# Designing a minibinder against a DUF1573 domain

A phenylalanine on a loop of the target meets side chains from several parts of the binder, with arginines and a proline nearby. The target is a DUF1573 domain-containing protein from unclassified candidate division Zixibacteria, possibly one domain of a larger chain, and the binder is a helical minibinder of 63 residues.

Target sequence: MKISSEVIPNPDSTYPIVIYPYKFDISQFGEAERRTLEFDITNVSDQDLEISLIDMPRNMFKLKMPKRVKAGKKESGKIEILDEFVTEEFQKSITIQVSDEAQTRFTVPVKRTIRVPGGKLTKKSSK

Starting binder sequence: SDEKEIARIFNMLYDGKYTEEEMERANKLVDEYLANPEEYEDYLEYLEELKEKTDEALERLKQ

Predicted complex (target, then binder):
């Protein structure tokens, strides 16, 4: 078992909350629409925390975020791509803040690629 | 269809929401596709990625 202090590459920190997934990948494979992602915020501290949104491209996303997470508990949220961007690829981020003494901020990448089966493989395959 | 099944496995990985049992089934299904590479040649690059990603996911779940 590796219990070292190995840094999880993203998000910015794993204290006082853990955001899972640590990256909001709202990519789409093929034509099946995928425009939402559910995430969890786990409060790994011993105090109740309030969560606030600091920055987000509001023209691109609708965010449903828990406003409060009790010590040791997990709450779910959801991010949705707005209509104007469901056919777009992008690399953006959101920033949230928690109400610990340090007022810690977390920046979460939000990315989208669209994968088209057959198009790319057709060029590489003689099928 | 196989395309829809492949999309489902990608979506499981993108969402990050799955049980160990669900990921084991996905990993095995990817193995079955890879055992017939000529039949799935159009998807081969995606299947290789899914194998790597589902293997990684299973390793994390066993911890």
């Amino acid at each position: 078992m590796k219990i070292s202090s190995e840094v999880i590459p993203n998000p910015d920190s794993t204290y006082p909350i853990v955001i899972y997934p640590y990256k909001f990948d709202i990519s789409q494979f093929g034509e099946a629409e995928r425009r939402t992602l559910e995430f969890d915020i786990t409060n790994v501290s011993d105090q109740d925390l309030e969560i606030s949104l600091i920055d987000m491209p509001r023209n691109m996303f609708k965010l449903k975020m828990p406003k409060r997470v009790k010590a040791g508990k997990k709450e779910s949220g959801k991010i949705e791509i707005l209509d104007e961007f469901v056919t777009e690829e992008f690399q953006k981020s959101i920033t949230i803040q928690v109400s610990d003494e340090a007022q810690t901020r977390f920046t979460v990448p939000v990315k989208r690629t669209i994968r088209v089966p057959g198009g790319k493989l057709t060029k590489k395959s003689s099928k | 269809s196989d395309e829809k099944e492949i999309a489902r496995i990608f979506n499981m990985l993108y969402d990050g929401k799955y049980t160990e049992e669900e990921m084991e089934r996905a990993n095995k299904l990817v193995d079955e596709y890879l055992a017939n590479p000529e039949e799935y040649e159009d998807y081969l690059e995606y299947l290789e990625e899914l194998k790597e990603k589902t293997d990684e996911a299973l390793e994390r779940l066993k911890q």

Every structure and every shift in binding described here comes from computation, and none has been checked by measurement.

At the start, the binder's Ile6, Ala7, Phe10, Tyr43 and Tyr46 gather around that phenylalanine, target Phe29. The end of helix 1 and the loop after it reach toward target Arg34, Tyr20, Glu38 and Asp40. Each variant is compared with its parent, the best design up to that point. The residue being changed always belongs to the binder.

## 1. Asp15Trp

Asp15Trp is predicted to bind far worse. Asp15, at the end of helix 1, forms a salt bridge with target Arg34. Tryptophan replaces a small acid with a bulky ring that may be hard to accommodate here, but the variant has no dependable docking model in which to check that.

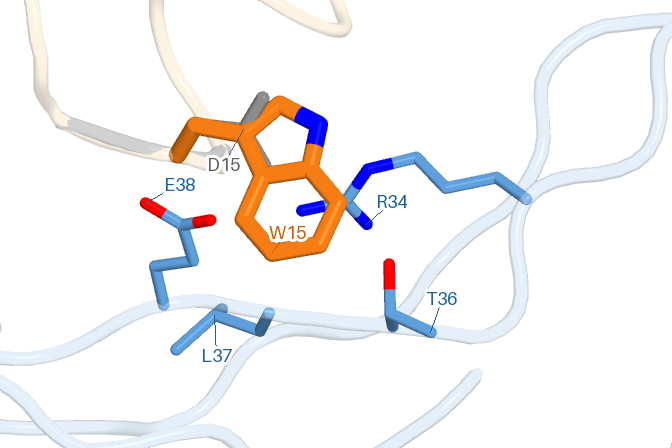
Asp15Trp laid onto the parent's pose near target Arg34 and Glu38, with the old side chain gray, the new one orange and target residues blue. Dashes in these pictures mark polar contacts in a single prediction; the description keeps to bonds found in a majority of the models.

## 2. Tyr18Met

With Tyr18Met, predicted binding is much worse. Tyr18 lies in the loop after helix 1 and only grazes target Tyr20, yet the methionine variant cannot be placed reliably on the target. So slight a contact does not explain the result; the ring may help shape the binder's own loop.

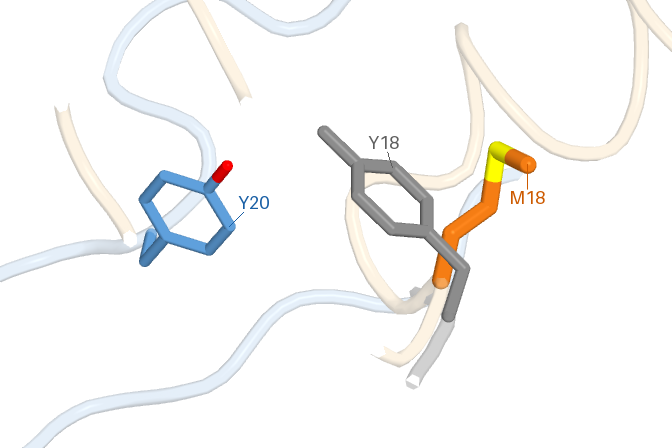
Tyr18Met beside target Tyr20.

## 3. Glu49Ala

Glu49Ala is also expected to bind far worse. Glu49, on helix 3, pairs with target Arg115, and alanine has neither the reach nor the charge for that salt bridge. No convincing complex emerges, so it is unclear whether the missing charge is the cause.

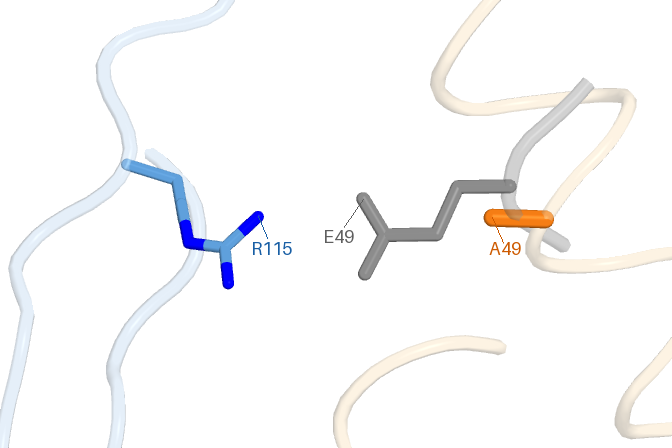
Glu49Ala beside target Arg115.

## 4. Ala7Ile

Changing Ala7 to isoleucine gives much worse predicted binding. The alanine's methyl group rests against target Phe29 from helix 1, whereas the variant finds no well-defined position. Extra hydrophobic surface helps only where there is room, and a branched side chain probably crowds the target's loop.

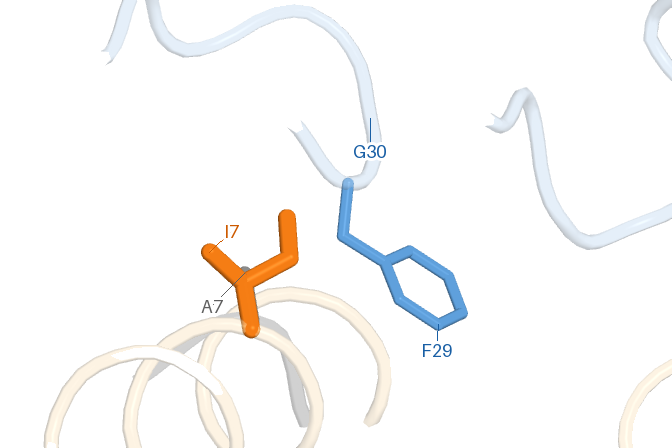
Ala7Ile near target Phe29 and Gly30.

## 5. Ala7Phe

Ala7Phe is predicted to bind far worse. An aromatic ring could in principle stack on target Phe29, but the snug alanine contact gives way to an uncertain arrangement of the two proteins. As with isoleucine, lack of space is the likely reason.

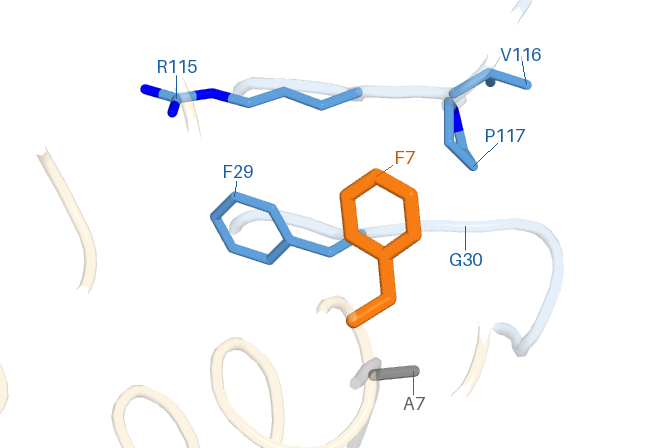
Ala7Phe near target Phe29, Arg115 and Pro117.

## 6. Ala7Gly

Ala7Gly leaves predicted binding about the same, and the parent is kept. Without the methyl group, the position only brushes target Phe29, and the binder shifts on the target. Together, the changes at position 7 suggest that being small matters more than the contact alanine makes.

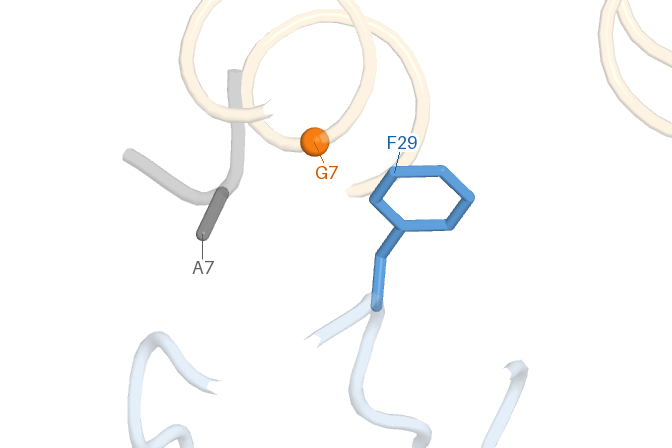
Ala7Gly beside target Phe29.

## 7. Tyr43Glu

For Tyr43Glu, the prediction is much worse binding. Tyr43, in the loop before helix 3, lies against target Phe29 and Pro117, both good partners for an aromatic ring. Glutamate offers these nonpolar surfaces a charge instead, which may be why no reliable complex is found.

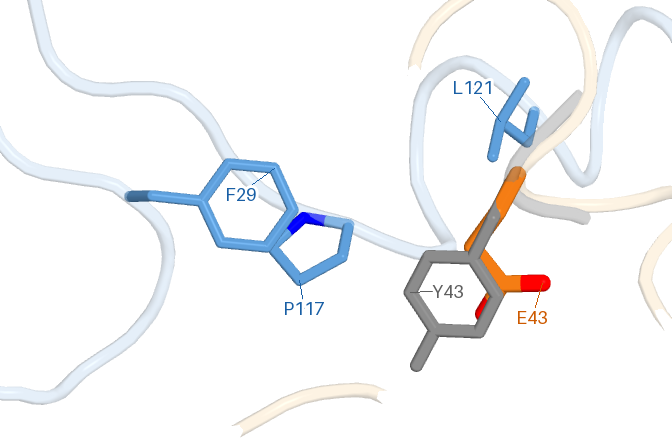
Tyr43Glu laid onto the parent's pose near target Phe29, Pro117 and Leu121.

## 8. Tyr14Ile

Tyr14Ile is expected to bind far worse. From helix 1, Tyr14 spreads across target Asp25, Ser27 and Arg34 and hydrogen-bonds to Arg115. Isoleucine is shorter, has no polar group, and leaves the binder's placement unresolved. This polar patch seems to suit a broad ring with a hydroxyl.

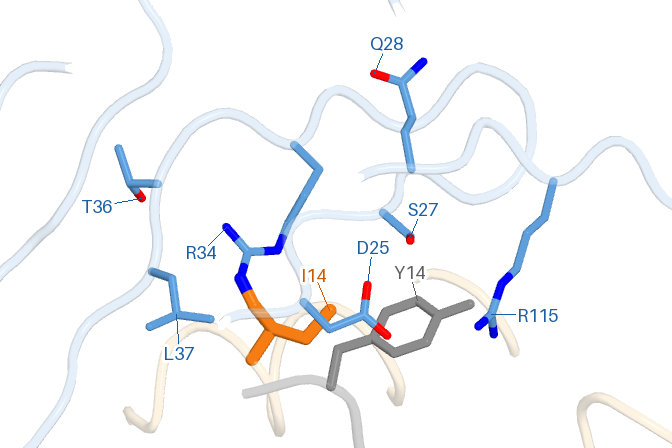
Tyr14Ile among target Asp25, Ser27, Arg34 and Arg115.

## 9. Phe10Lys

Replacing Phe10 with lysine makes predicted binding far worse. This helix 1 ring touches both target Phe29 and Arg115, and a flat aromatic face suits either neighbor. The lysine variant gives no trustworthy model, plausibly because it removes that face and brings a positive charge near the arginine.

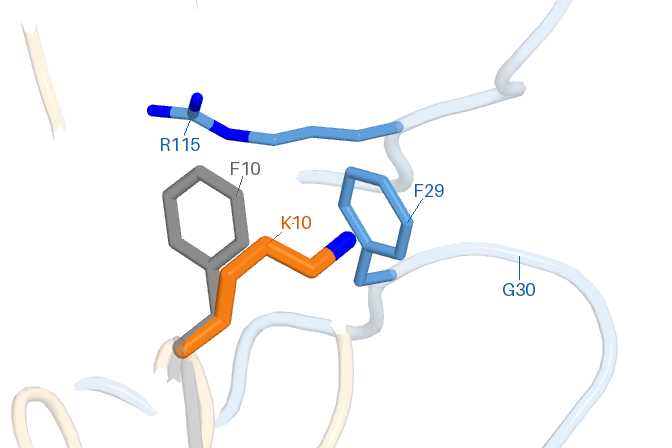
Phe10Lys laid onto the parent's pose near target Phe29 and Arg115.

## 10. Asp15Gln

Asp15Gln is predicted to bind far better and becomes the parent. The salt bridge with target Arg34 disappears, and the glutamine instead lies against target Glu38 and hydrogen-bonds to its backbone. The binder shifts, and its Lys17 loses contact with Glu38.

A longer, neutral amide can probably reach the target's strand without being repelled by the acid there. This also puts the tryptophan result in perspective: both changes remove the charge, so the fit of the replacement seems to matter more than the salt bridge.

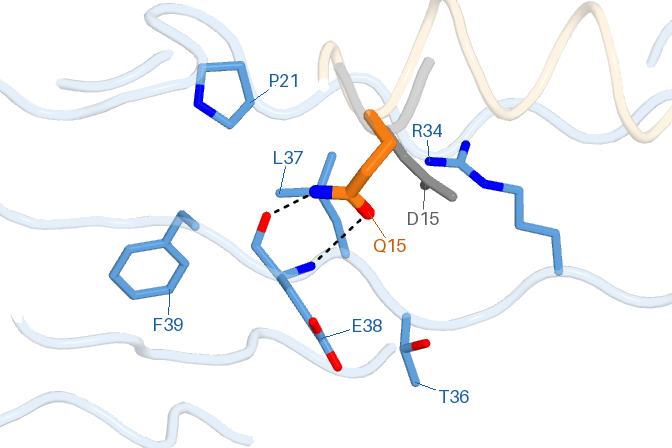
Asp15Gln near target Arg34, Leu37 and Glu38.

## 11. Tyr46Asp

Added to Gln15, Tyr46Asp is predicted to bind better and is carried forward. In the parent, this helix 3 tyrosine lies against target Phe29, Arg115, Val116 and Pro117, with a hydrogen bond to the Val116 backbone. Aspartate still touches Phe29 and Pro117, forms a salt bridge with Arg115, and contacts Gly118, hydrogen-bonding to its backbone.

Elsewhere, binder Tyr14 gains contact with target Gln28 but loses its hydrogen bond to Arg115, and binder Asp42 parts from target Gly118. A short acid that engages both the arginine and the loop backbone appears to outweigh these losses.

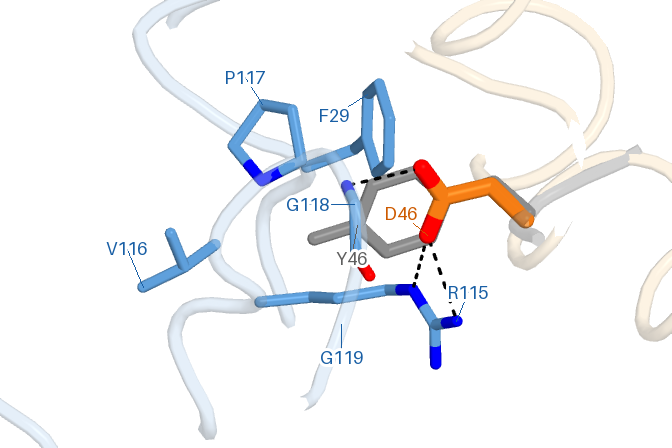
Tyr46Asp, with the old binder laid onto the new pose, near target Phe29, Arg115, Pro117 and Gly118.

## 12. Glu41Gln

Glu41Gln makes no appreciable difference to predicted binding and is not kept. The position is in the loop before helix 3, where neither the acid nor the amide has a lasting contact with the target. Its charge seems to matter little.

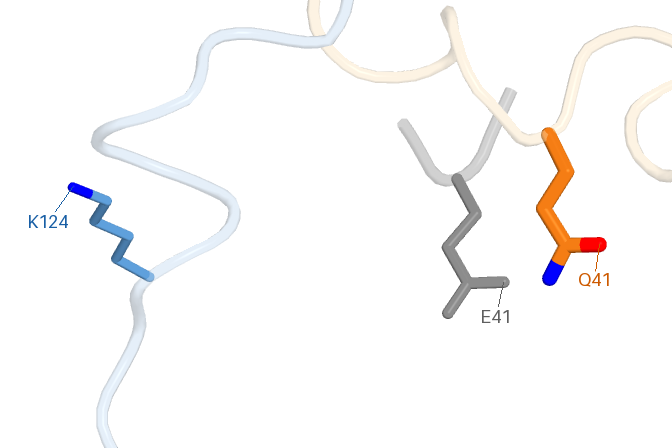
Glu41Gln with target Lys124.

## 13. Glu3Arg

Glu3Arg is expected to bind worse. In the current parent, Glu3 at the start of helix 1 rests on target Phe29 and hydrogen-bonds to the backbone of target Glu31. Arginine loses that bond and only skims Phe29. A carboxylate can accept a hydrogen bond from a backbone NH, which arginine's side chain cannot, and this may explain the preference.

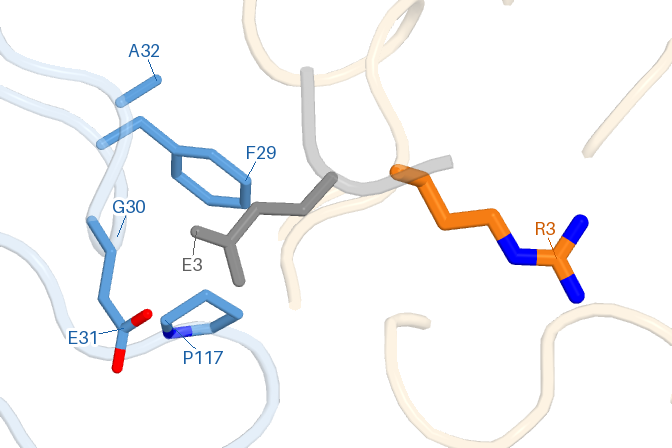
Glu3Arg near target Phe29, Gly30 and Glu31.

## 14. Gly16Leu

Predicted binding is far worse with Gly16Leu. The residue, just past helix 1, keeps its backbone hydrogen bond to target Tyr20 and adds a contact with Pro21. Its neighbor, binder Lys17, however, leaves target Tyr20 and trades its salt bridge with Asp40 for one with Glu38.

Glycine allows backbone angles that are costly for leucine, so the change may strain this turn. A new contact need not make up for disturbing the residue next door.

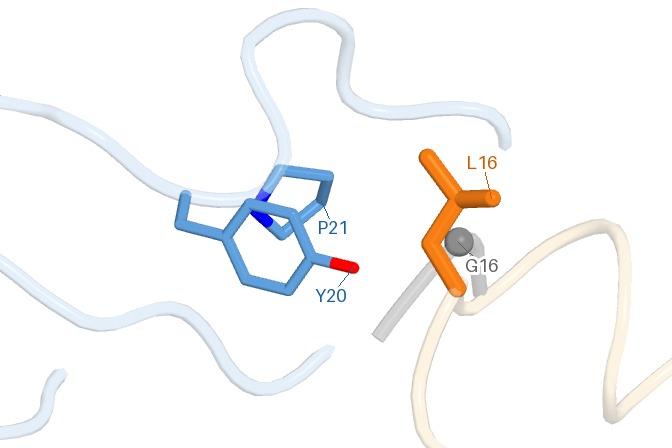
Gly16Leu beside target Tyr20 and Pro21.

## 15. Glu49Lys

Glu49Lys is predicted to bind about as well as the parent, which stays in place. The salt bridge with target Arg115 is lost, lysine finds no stable partner, and the binder shifts. Binder Glu3 moves from target Phe29 to Gly30, Lys17 gains a salt bridge with Glu38, and Asp42 touches Gly118. Binder Phe10 and Tyr14 lose contact with target Arg115 and Gln28, respectively.

Why should charge reversal be tolerated when alanine was not? The parents differ, and Asp46 now supplies another acid near Arg115. Alternatively, a long side chain may matter more than its charge. These variants cannot separate the two explanations.

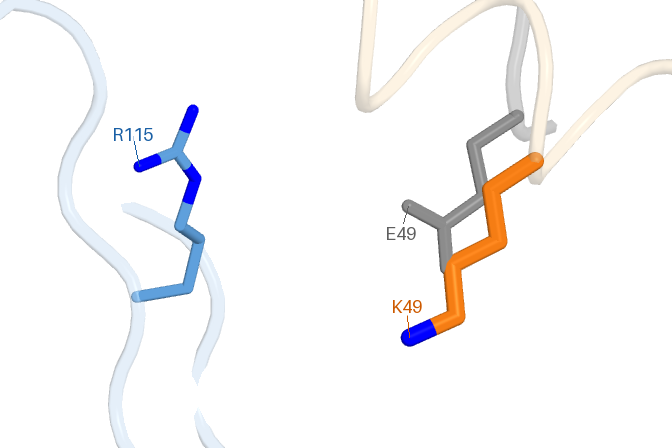
Glu49Lys beside target Arg115.

## 16. Asp46Ser

Asp46Ser gives much worse predicted binding. Serine still touches target Phe29, but the salt bridge with Arg115 becomes a hydrogen bond, and the contacts with Pro117 and Gly118 vanish. Binder Tyr14 also loses target Gln28, and Lys17 loses Tyr20.

Being small and polar is apparently not enough. Tyrosine and aspartate both reach the loop around Pro117 and bond to its backbone, and aspartate adds a complementary charge; serine does neither.

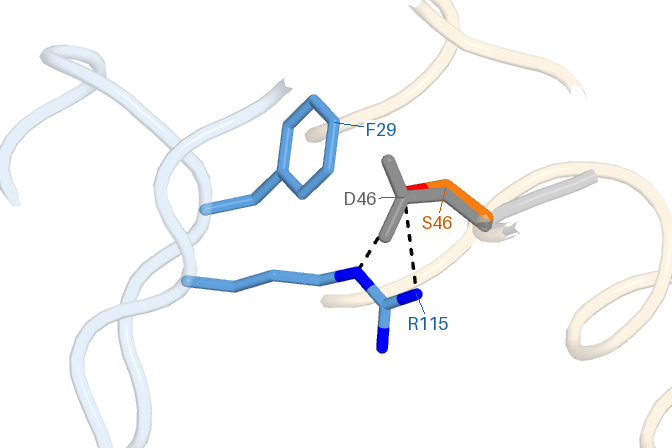
Asp46Ser, with the old binder laid onto the new pose, near target Phe29 and Arg115.

## 17. Tyr18Asn

Tyr18Asn is predicted to bind far worse. The faint contact with target Tyr20 goes, and so do distant interactions: binder Glu3 loses its hydrogen bond to the target Glu31 backbone, and Tyr43 comes off Phe29. With both methionine and asparagine faring poorly, Tyr18 may support the binder's shape, though its target contacts cannot establish that.

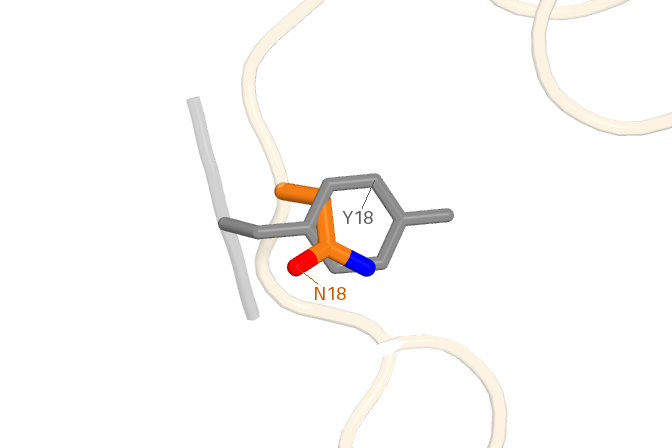
Tyr18Asn, with no target residue close enough to be drawn.

## 18. Phe10Glu

With Phe10Glu, binding is expected to be far worse. The ring that meets target Phe29 and Arg115 is gone, and the complex is no longer modelled with confidence. Glutamate could in principle pair with the arginine, but since both charges fare badly here, loss of the nonpolar ring is the likelier cause.

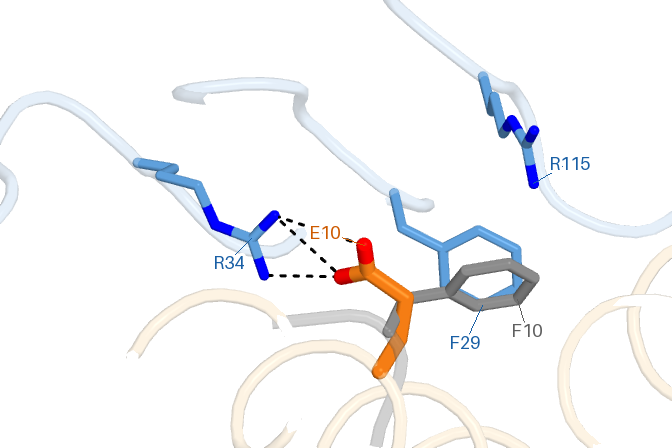
Phe10Glu near target Phe29, Arg34 and Arg115.

## 19. Phe10His

Phe10His, too, is predicted to bind much worse. Histidine keeps a flat ring where phenylalanine meets target Phe29 and Arg115, yet no credible docked arrangement results. Its ring is smaller and more polar, which suggests that this position needs hydrophobic bulk as well as aromatic character.

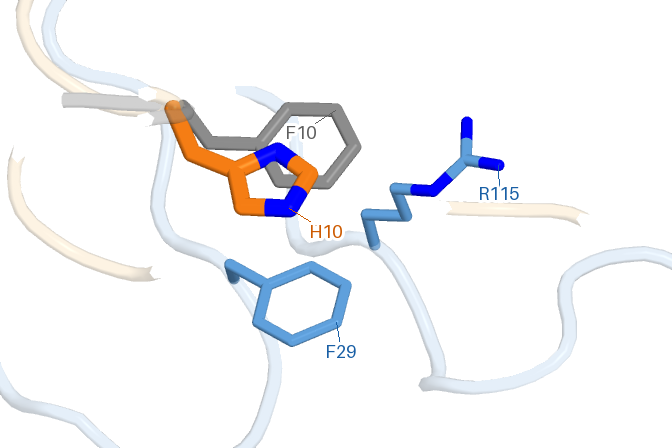
Phe10His laid onto the parent's pose near target Phe29 and Arg115.

## The resulting design

The best design overall carries Asp15Gln and Tyr46Asp. It is predicted to bind far better than the starting design, and its interface is modelled with confidence.

Final binder sequence: SDEKEIARIFNMLYQGKYTEEEMERANKLVDEYLANPEEYEDYLEDLEELKEKTDEALERLKQ

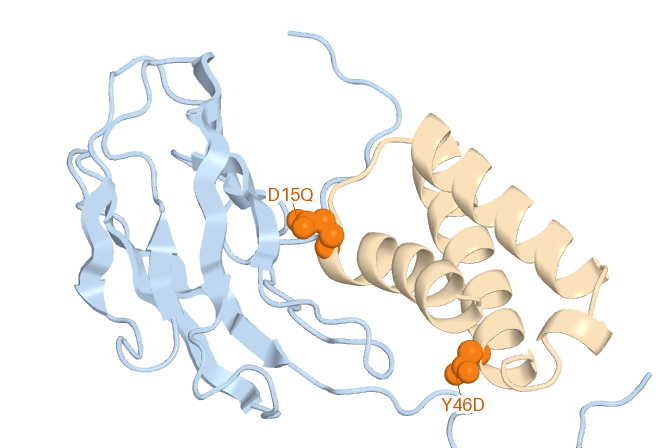
The whole final complex, with the target pale blue, the binder pale orange and the side chains that differ from the start as orange spheres.

## What this target wants from a binder

The predictions favor a close, largely nonpolar fit around target Phe29. On the binder, that means phenylalanine at position 10, tyrosine at 43, and alanine or glycine at 7. Ile6 belongs to the same cluster but is untested. Bulk at 7, charge at 10 or 43, and even histidine at 10 are disfavored.

Around this cluster, the predictions favor polar side chains that reach the target's backbone: binder Gln15 to Glu38, Glu3 to Glu31, and Asp46 to Gly118, with Asp46 also pairing with target Arg115. Binder Tyr14 suits the patch formed by target Asp25, Ser27, Gln28 and Arg34. Tryptophan at 15, arginine at 3, serine at 46 and isoleucine at 14 are all expected to weaken binding.

The loop after helix 1 is best left with Gly16 and Tyr18, on either side of the Lys17 that pairs with target Asp40. Position 41 tolerates glutamine, and position 49 tolerates lysine in the design with Gln15 and Asp46, although alanine at 49 is disfavored in the starting design. Throughout, the predictions favor side chains that fit the available space and preserve the surrounding interface over those that simply add bulk or charge.